# Side-chain replacements in a nanobody against an AbiEii/AbiGii family toxin

The target was a nucleotidyl transferase AbiEii/AbiGii toxin family protein from the Terrabacteria group.

Target sequence: MAESKLLLQQKALQDEASEVADELRLYELLSQAGEPVRVGSSALGLMVWRDLDMTVKCSRLNQQLTAQIASELMLHAGVRELKFINDTGVYNTDPAYPDGLYIGLKYKSQRGKEWKMDIWFVDEPERQPDLKHIVTMPEQLTQERREAILQIKSDWASRDEYGKTVRSYDIYTAVLEENIRTPEQFQAWLGQRSMNKE

Starting nanobody, numbered sequentially along the chain: QVQLVESGGALVQPGGSLRLSCAASGFTVSSYIMRWYRQAPGKEREWVAGISPESGSTSYEDSVEGRFTISRDDARNTVYLQMNSLKPEDTAVYYCTKQEIYFYKGGLYYYWGQGTQVTVSS

Predicted structure:
Amino acid sequence: MAESKLLLQQKALQDEASEVADELRLYELLSQAGEPVRVGSSALGLMVWRDLDMTVKCSRLNQQLTAQIASELMLHAGVRELKFINDTGVYNTDPAYPDGLYIGLKYKSQRGKEWKMDIWFVDEPERQPDLKHIVTMPEQLTQERREAILQIKSDWASRDEYGKTVRSYDIYTAVLEENIRTPEQFQAWLGQRSMNKE
Amino acid sequence: QVQLVESGGALVQPGGSLRLSCAASGFTVSSYIMRWYRQAPGKEREWVAGISPESGSTSYEDSVEGRFTISRDDARNTVYLQMNSLKPEDTAVYYCTKQEIYFYKGGLYYYWGQGTQVTVSS
């Protein structure tokens, strides 16, 4: 079976994500705070751009330790930008997610490529959707479904709705749960969804 | 440090063509969602066209589809908007944007250029 260009590009991006994690010694650094787990598209094999997402499972959230890790990361030569967000207690306004601490990085790799990294620290990992997804989704991801997701993500990323009312997870749901296969089918599915009230 | 500089706007007659350029510095255009917006006098800013990272898939607002083409030159770190069959309704200031999406609660951040004026009139 011939592999599509998107599948080959995805595999190359996924391999590159592992190289980037090694360059930053990311697992070693994050292990100071808990158990680091790769999540999102780089873990699921659904990459269309250079994003590396991590969730650190902590026994207890520790902002001082998280700040120490952030300072070590920002001293790395290729790190150009680091963002810290405290999303605990009163700052966490979304009941669908656990309290967390967040580090966002922009990193220029040794290959000269720009990477964006989202790193969450949580102490209620059973409530973190990303950790659930990496357990439940892989058995559902056939090559056909991966191709559909990659095609829809690539097409929809350029559209005005993307990042506003449409996110990657909407695409995953449409393909895995609703048997959507094309960008046009996804558009029709979104139209039906917005007309259905609960 | 992030900088977007639009150029190529001009006065042109209906039916004419223009190519707008967006020269970027401080980041790599192929790594981000890049979009063109425009703002006509007395109107709100509206989306015109977009190009996805890496693969370069493109999309267009309905009124410009078939007439406008967004493209990207990775070697020059520049995004283009080729505008053909221009109409008076296309008169606006055109802006190039870099969009970032943070996983944290769907945050959207836009970096904008200064804009370039396109005027279509006889």
């Amino acid at each position: 079976m011939a592999e599509s260009k998107l599948l080959l590009q995805q595999k190359a991006l996924q391999d590159e994500a592992s190289e980037v994690a090694d360059e930053l010694r990311l697992y070693e650094l994050l292990s100071q705070a808990g158990e680091p787990v790769r999540v999102g598209s780089s873990a699921l094999g659904l990459m269309v751009w250079r994003d590396l997402d991590m969730t650190v499972k902590c026994s207890r959230l520790n902002q001082q330790l998280t700040a120490q890790i952030a300072s070590e990361l920002m001293l790395h030569a290729g790190v150009r930008e680091l963002k810290f967000i405290n999303d605990t207690g009163v700052y966490n306004t979304d009941p669908a997610y656990p309290d967390g601490l967040y580090i966002g990085l922009k990193y220029k790799s040794q290959r000269g490529k720009e990477w964006k990294m989202d790193i969450w620290f949580v102490d209620e990992p059973e409530r973190q959707p990303d950790l659930k997804h990496i357990v439940t989704m892989p058995e559902q991801l056939t090559q056909e479904r991966r191709e559909a997701i990659l095609q829809i993500k690539s097409d929809w990323a350029s559209r005005d709705e993307y990042g506003k009312t449409v996110r990657s997870y909407d695409i995953y749901t449409a393909v895995l749960e609703e048997n959507i296969r094309t960008p046009e089918q996804f558009q029709a599915w979104l139209g039906q969804r917005s007309m259905n009230k609960e | 440090q992030v900088q977007l500089v639009e150029s190529g706007g001009a006065l042109v007659q209906p039916g004419g063509s223009l190519r707008l350029s967006c020269a970027a510095s401080g980041f790599t255009v192929s790594s981000y969602i890049m979009r063109w917006y425009r703002q006509a006098p007395g109107k709100e800013r509206e989306w015109v066209a977009g190009i996805s990272p890496e693969s370069g898939s493109t999309s267009y607002e309905d009124s410009v589809e078939g007439r406008f083409t967004i493209s990207r030159d990775d070697a020059r770190n520049t995004v283009y908007l080729q505008m053909n069959s221009l109409k008076p309704e296309d008169t606006a200031v055109y802006y190039c944007t870099k969009q970032e999406i943070y996983f944290y609660k769907g945050g959207l951040y836009y970096y904008w250029g200064q804009g370039t004026q396109v005027t279509v009139s006889s």

None of these binders was made or assayed; all structures and binding effects are computed predictions.

## 1. E54->W

The sequence containing E54->W was predicted to bind more loosely than the starting baseline. In CDR2, E54 had rested against target W49 and formed a salt bridge with target R50. Tryptophan removed the charge and added bulk, but the mutant could not be placed reliably, leaving the cause uncertain.

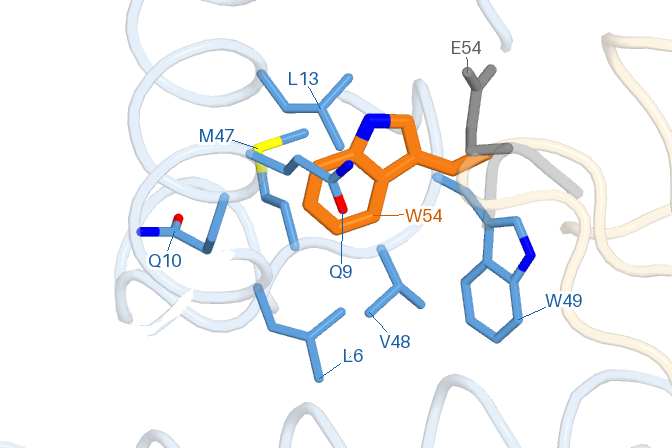
E54->W near target Q9, L13 and W49, with the old side chain gray, the new one orange and target residues blue. Throughout, dashed lines are the polar contacts of just the one model drawn; the text counts only contacts that most of the models share.

## 2. F103->G

Mutant F103->G was classified as affinity-enhancing in the predictions and became the baseline. The CDR3 phenylalanine had lain against target D118 and D130, whereas glycine hydrogen-bonded to D118 through its backbone. Binder Y104 gained contact with target Y102, although binder S57 and S59 lost hydrogen bonds. This acidic patch may suit a polar backbone better than a nonpolar ring.

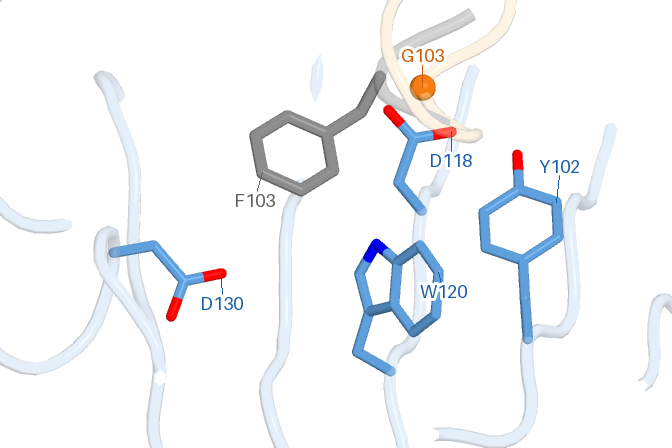
F103->G with target Y102, D118, W120 and D130.

## 3. T28->K

Compared with the baseline, the binder carrying T28->K showed a loss of predicted affinity. This CDR1 position kept its backbone hydrogen bond and packing with target E114, but lysine brought a positive charge near target K108. Repulsion was the likely cost.

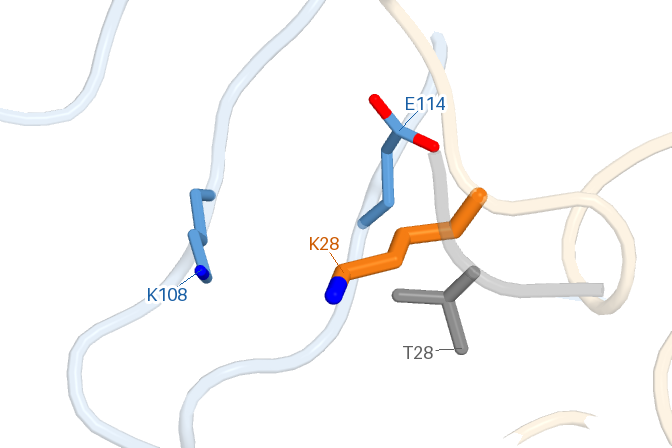
T28->K with target K108 and E114.

## 4. E54->I

The predicted binding outlook for E54->I was positive, and it joined F103->G in the baseline. Isoleucine gave up the salt bridge to target R50 but nestled against target Q9, L13, W49 and R50. Binder S52 gained a hydrogen bond to the target S154 backbone, while binder G26 lost one to target R80. Given the tryptophan result, this site appeared to favor a compact hydrophobic group.

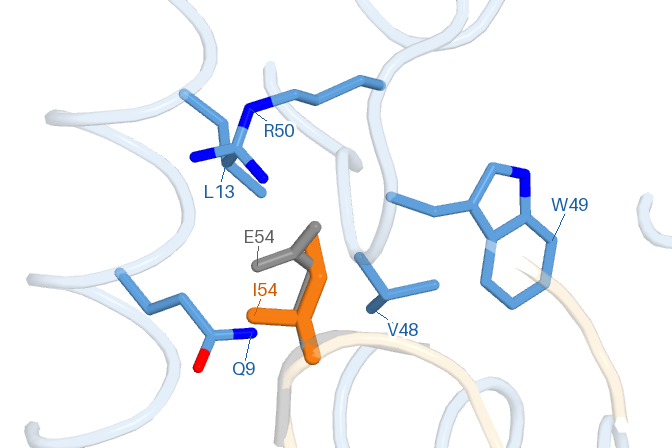
E54->I with target Q9, L13, W49 and R50.

## 5. S59->Y

With S59->Y included, the binder was expected to underperform the baseline. The CDR2 serine had hydrogen-bonded to the target S158 side chain and the backbone of target S158 and R159. Tyrosine kept the packing and its own backbone bond but lost those side-chain bonds, probably because its hydroxyl reached too far.

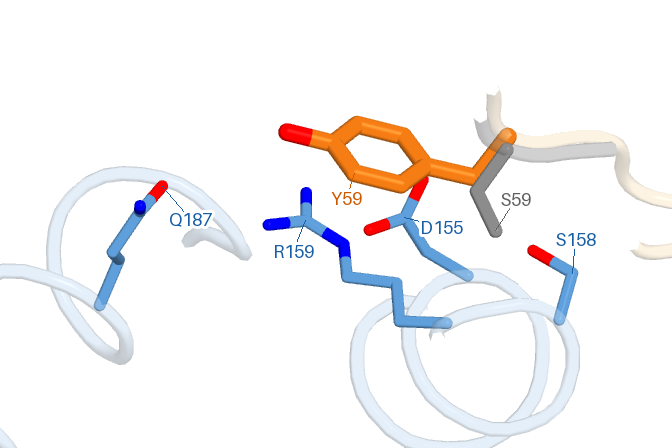
S59->Y with target D155, S158 and R159.

## 6. G103->W + Y110->D

The sequence containing G103->W + Y110->D, both in CDR3, was modelled as binding more loosely than the baseline. W103 leaned on target D118 without glycine's backbone hydrogen bond, and D110 lost tyrosine's faint contact with target K164. Binder Q99, G106 and L108 also lost contacts, suggesting a disturbed loop, though neither replacement could be blamed alone.

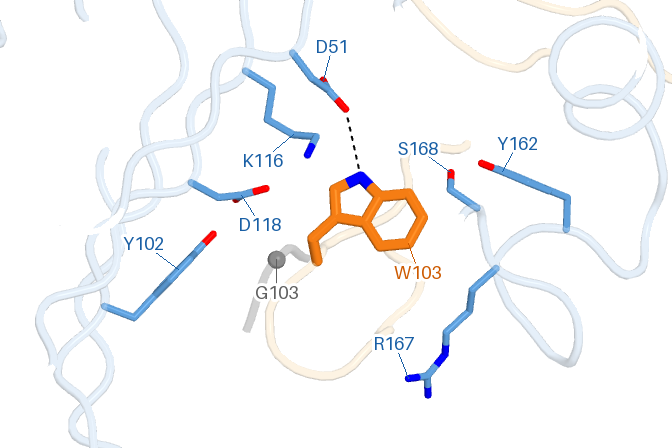
G103->W with target Y102, K116, D118 and Y162.

## 7. S55->G + Y102->F

Mutant S55->G + Y102->F was predicted to be strongly affinity-reducing. In CDR2, S55 had only grazed target Q9 and S154, and glycine made no lasting contact. In CDR3, Y102 had brushed target K83, while phenylalanine settled against target K83, G104 and K106.

Elsewhere, binder R35 and S52 lost hydrogen bonds, and binder I54 lost contact with target Q9. Glycine may have loosened CDR2, but the two effects were not separated.

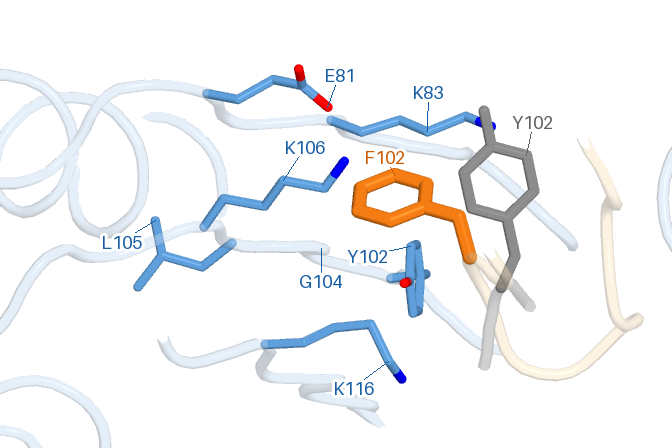
Binder Y102->F with target K83, G104 and K106.

## 8. I54->Y + E100->Y

Relative to the baseline, the binder carrying I54->Y + E100->Y showed a large loss of computed affinity. It gave up both the well-packed CDR2 isoleucine and the salt bridge from CDR3 E100 to target K106. No dependable bound structure emerged, and either change could have been responsible.

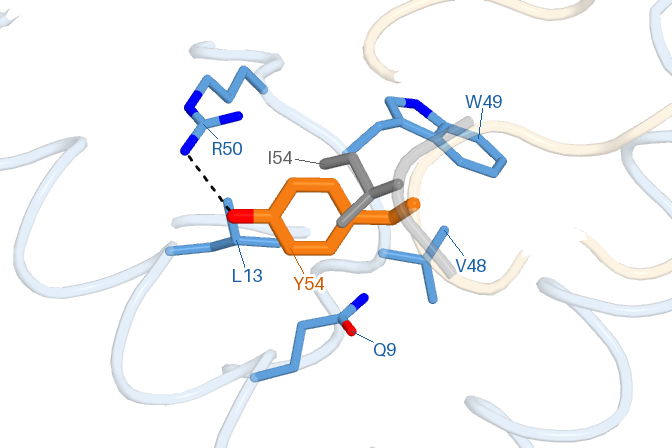
I54->Y with target Q9, L13, W49 and R50.

## 9. R35->Y

For R35->Y, the predicted binding outlook was strongly negative. The CDR1 arginine had hydrogen-bonded to the backbone of target A157, R159 and Y162 while lying against target D160. The mutant's position was uncertain, but tyrosine's lone hydroxyl probably could not replace arginine's spread of hydrogen-bond donors.

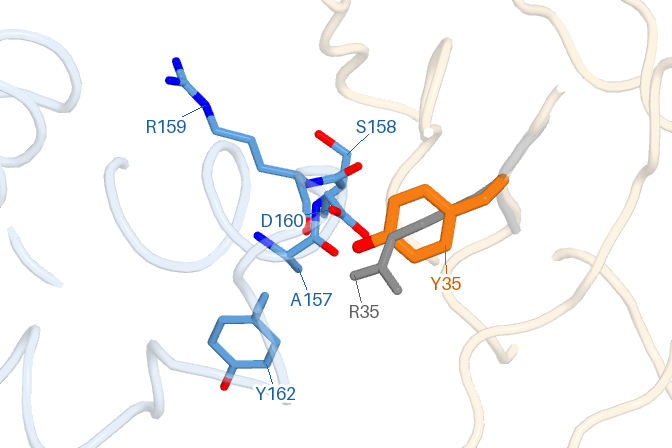
R35->Y laid onto the baseline's pose, with target A157, R159, D160 and Y162.

## 10. L108->D

Carrying L108->D, the binder was expected to bind less well than the baseline. The CDR3 leucine had covered target G163 and K164, which aspartate scarcely reached, and binder Q99 and I101 lost contacts nearby. No salt bridge formed with target K164, so nonpolar packing seemed more useful here than an opposite charge.

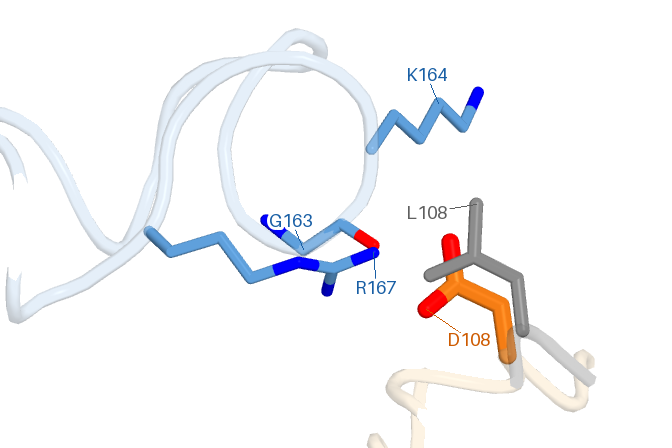
L108->D with target G163, K164 and R167.

## 11. I101->W

The sequence containing I101->W was predicted to hold the target more loosely. In CDR3, I101 had packed against target Y162 and G163 and made a backbone hydrogen bond to target K116. Tryptophan touched target G163 and R167 but lost the other interactions, perhaps because it was too large for the same niche.

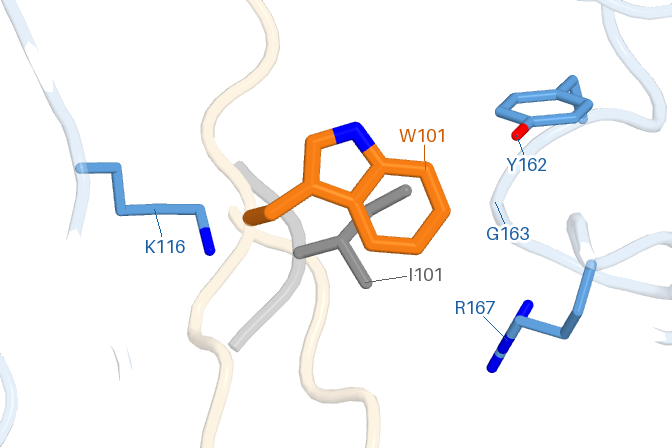
I101->W with target K116, Y162, G163 and R167.

## 12. G50->R

The predictions classified mutant G50->R as strongly affinity-reducing. G50, in CDR2, had made only glancing contact with target S158, and the mutant yielded no trustworthy complex. There may have been no room for arginine: a position with little contact is not necessarily free space.

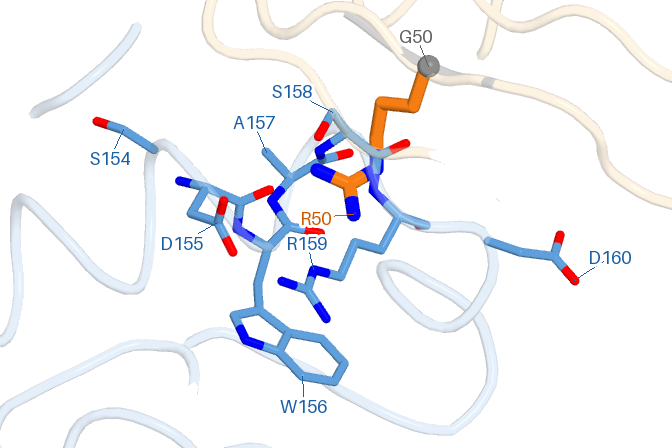
G50->R laid onto the baseline's pose, with target residues S154 through D160.

## 13. Y104->K

Against the baseline, the binder carrying Y104->K showed a steep drop in predicted affinity. The CDR3 tyrosine had packed among target I85, D87, Y102 and W120 and hydrogen-bonded to D87. Lysine formed a salt bridge with target D87, touched target Y97 and W120, and bonded to the target P98 backbone. These contacts apparently could not make up for the ring's fit among largely hydrophobic neighbors.

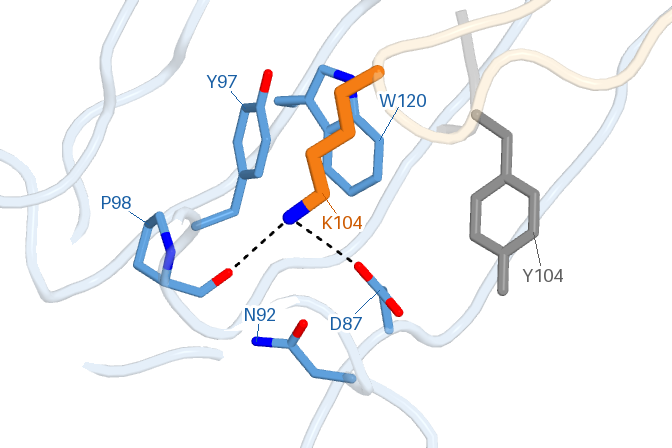
Y104->K, with the old binder laid onto the new pose, near target D87, Y97, P98 and W120.

## 14. Y102->E + Y109->E

The computed binding outlook for Y102->E + Y109->E was positive, and both entered the baseline. In CDR3, Y102 had only skimmed target K83, and Y109 had lacked a stable partner. Both glutamates formed salt bridges with that lysine, plausibly outweighing hydrogen bonds lost by binder Q99 and K105. Neither replacement was tried alone, so the credit belonged to the pair.

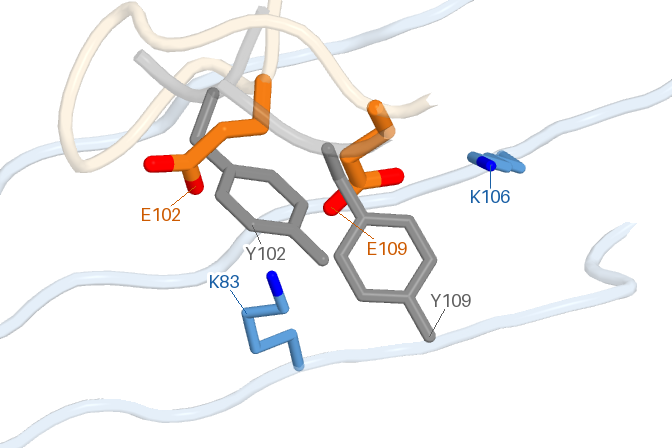
Binder Y102->E + Y109->E with target K83 and K106.

## 15. I101->W + L108->H

With I101->W + L108->H in CDR3, the binder was expected to fall short of the baseline. Position 101 exchanged target Y162 and G163 for target W49, while position 108 kept target G163 but lost K164. Binder Y110 also lost its hydrogen bond to that lysine. Gains at binder I33, R35 and Q99 apparently did not compensate. I101->W had already fared worse alone, and histidine's share remained unclear.

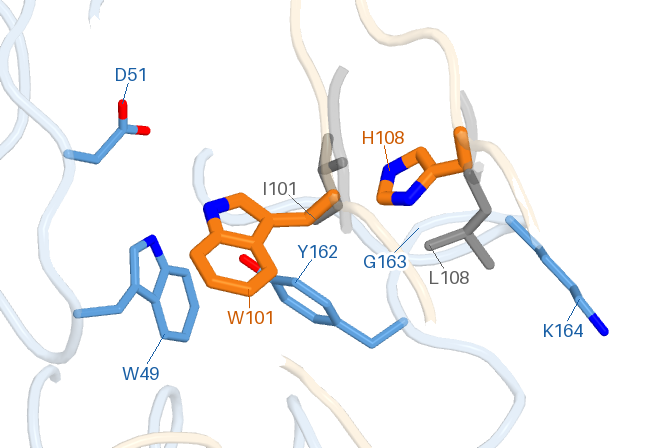
I101->W + L108->H with target W49, Y162, G163 and K164.

## 16. S52->Y

The sequence containing S52->Y was predicted to bind far more loosely than the baseline. The small CDR2 serine had hydrogen-bonded to the target S154 backbone and sat against target A157. Tyrosine may have crowded this close approach, although no reliable model of the complex was available to show it.

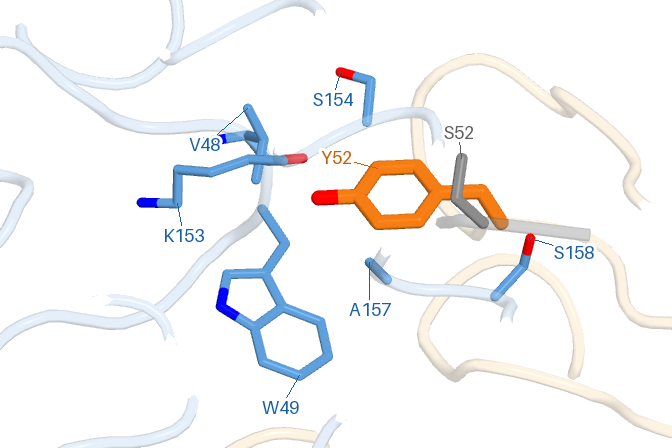
S52->Y with target W49, S154, A157 and S158.

## The final design

The best design combined F103->G + E54->I + Y102->E + Y109->E. It ranked far above the start in the predictions, with a confidently modelled interface.

Final sequence: QVQLVESGGALVQPGGSLRLSCAASGFTVSSYIMRWYRQAPGKEREWVAGISPISGSTSYEDSVEGRFTISRDDARNTVYLQMNSLKPEDTAVYYCTKQEIEGYKGGLEYYWGQGTQVTVSS

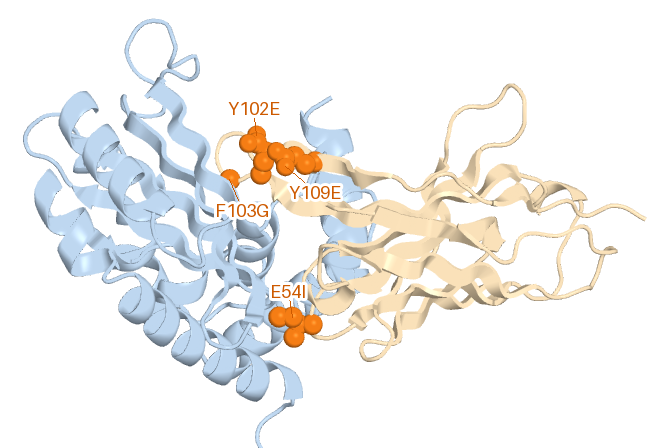
The final complex, with the target pale blue, the binder pale orange and side chains that differ from the start as orange spheres.

## What this target wants from a binder

Along target S154 to Y162, the predictions favored hydrogen bonds to the backbone, supplied by binder R35 and the small serines S52 and S59. They preferred medium-sized aliphatic residues for packing: binder I54 against target L13 and W49, and binder I101 and L108 along target Y162 to K164.

Elsewhere in CDR3, they favored glycine at 103 beside target D118, tyrosine at 104 against target D87 and W120, and glutamates at 102 and 109 together facing target K83. Binder E100 retained its pairing with target K106.

The predictions argued against bulky side chains at binder positions 50, 52, 59 and 101, aromatic rings at 54 and 103, and lysine at 28. They also disfavored trading the packing of binder Y104 or L108 for a charge, even with an opposite charge nearby.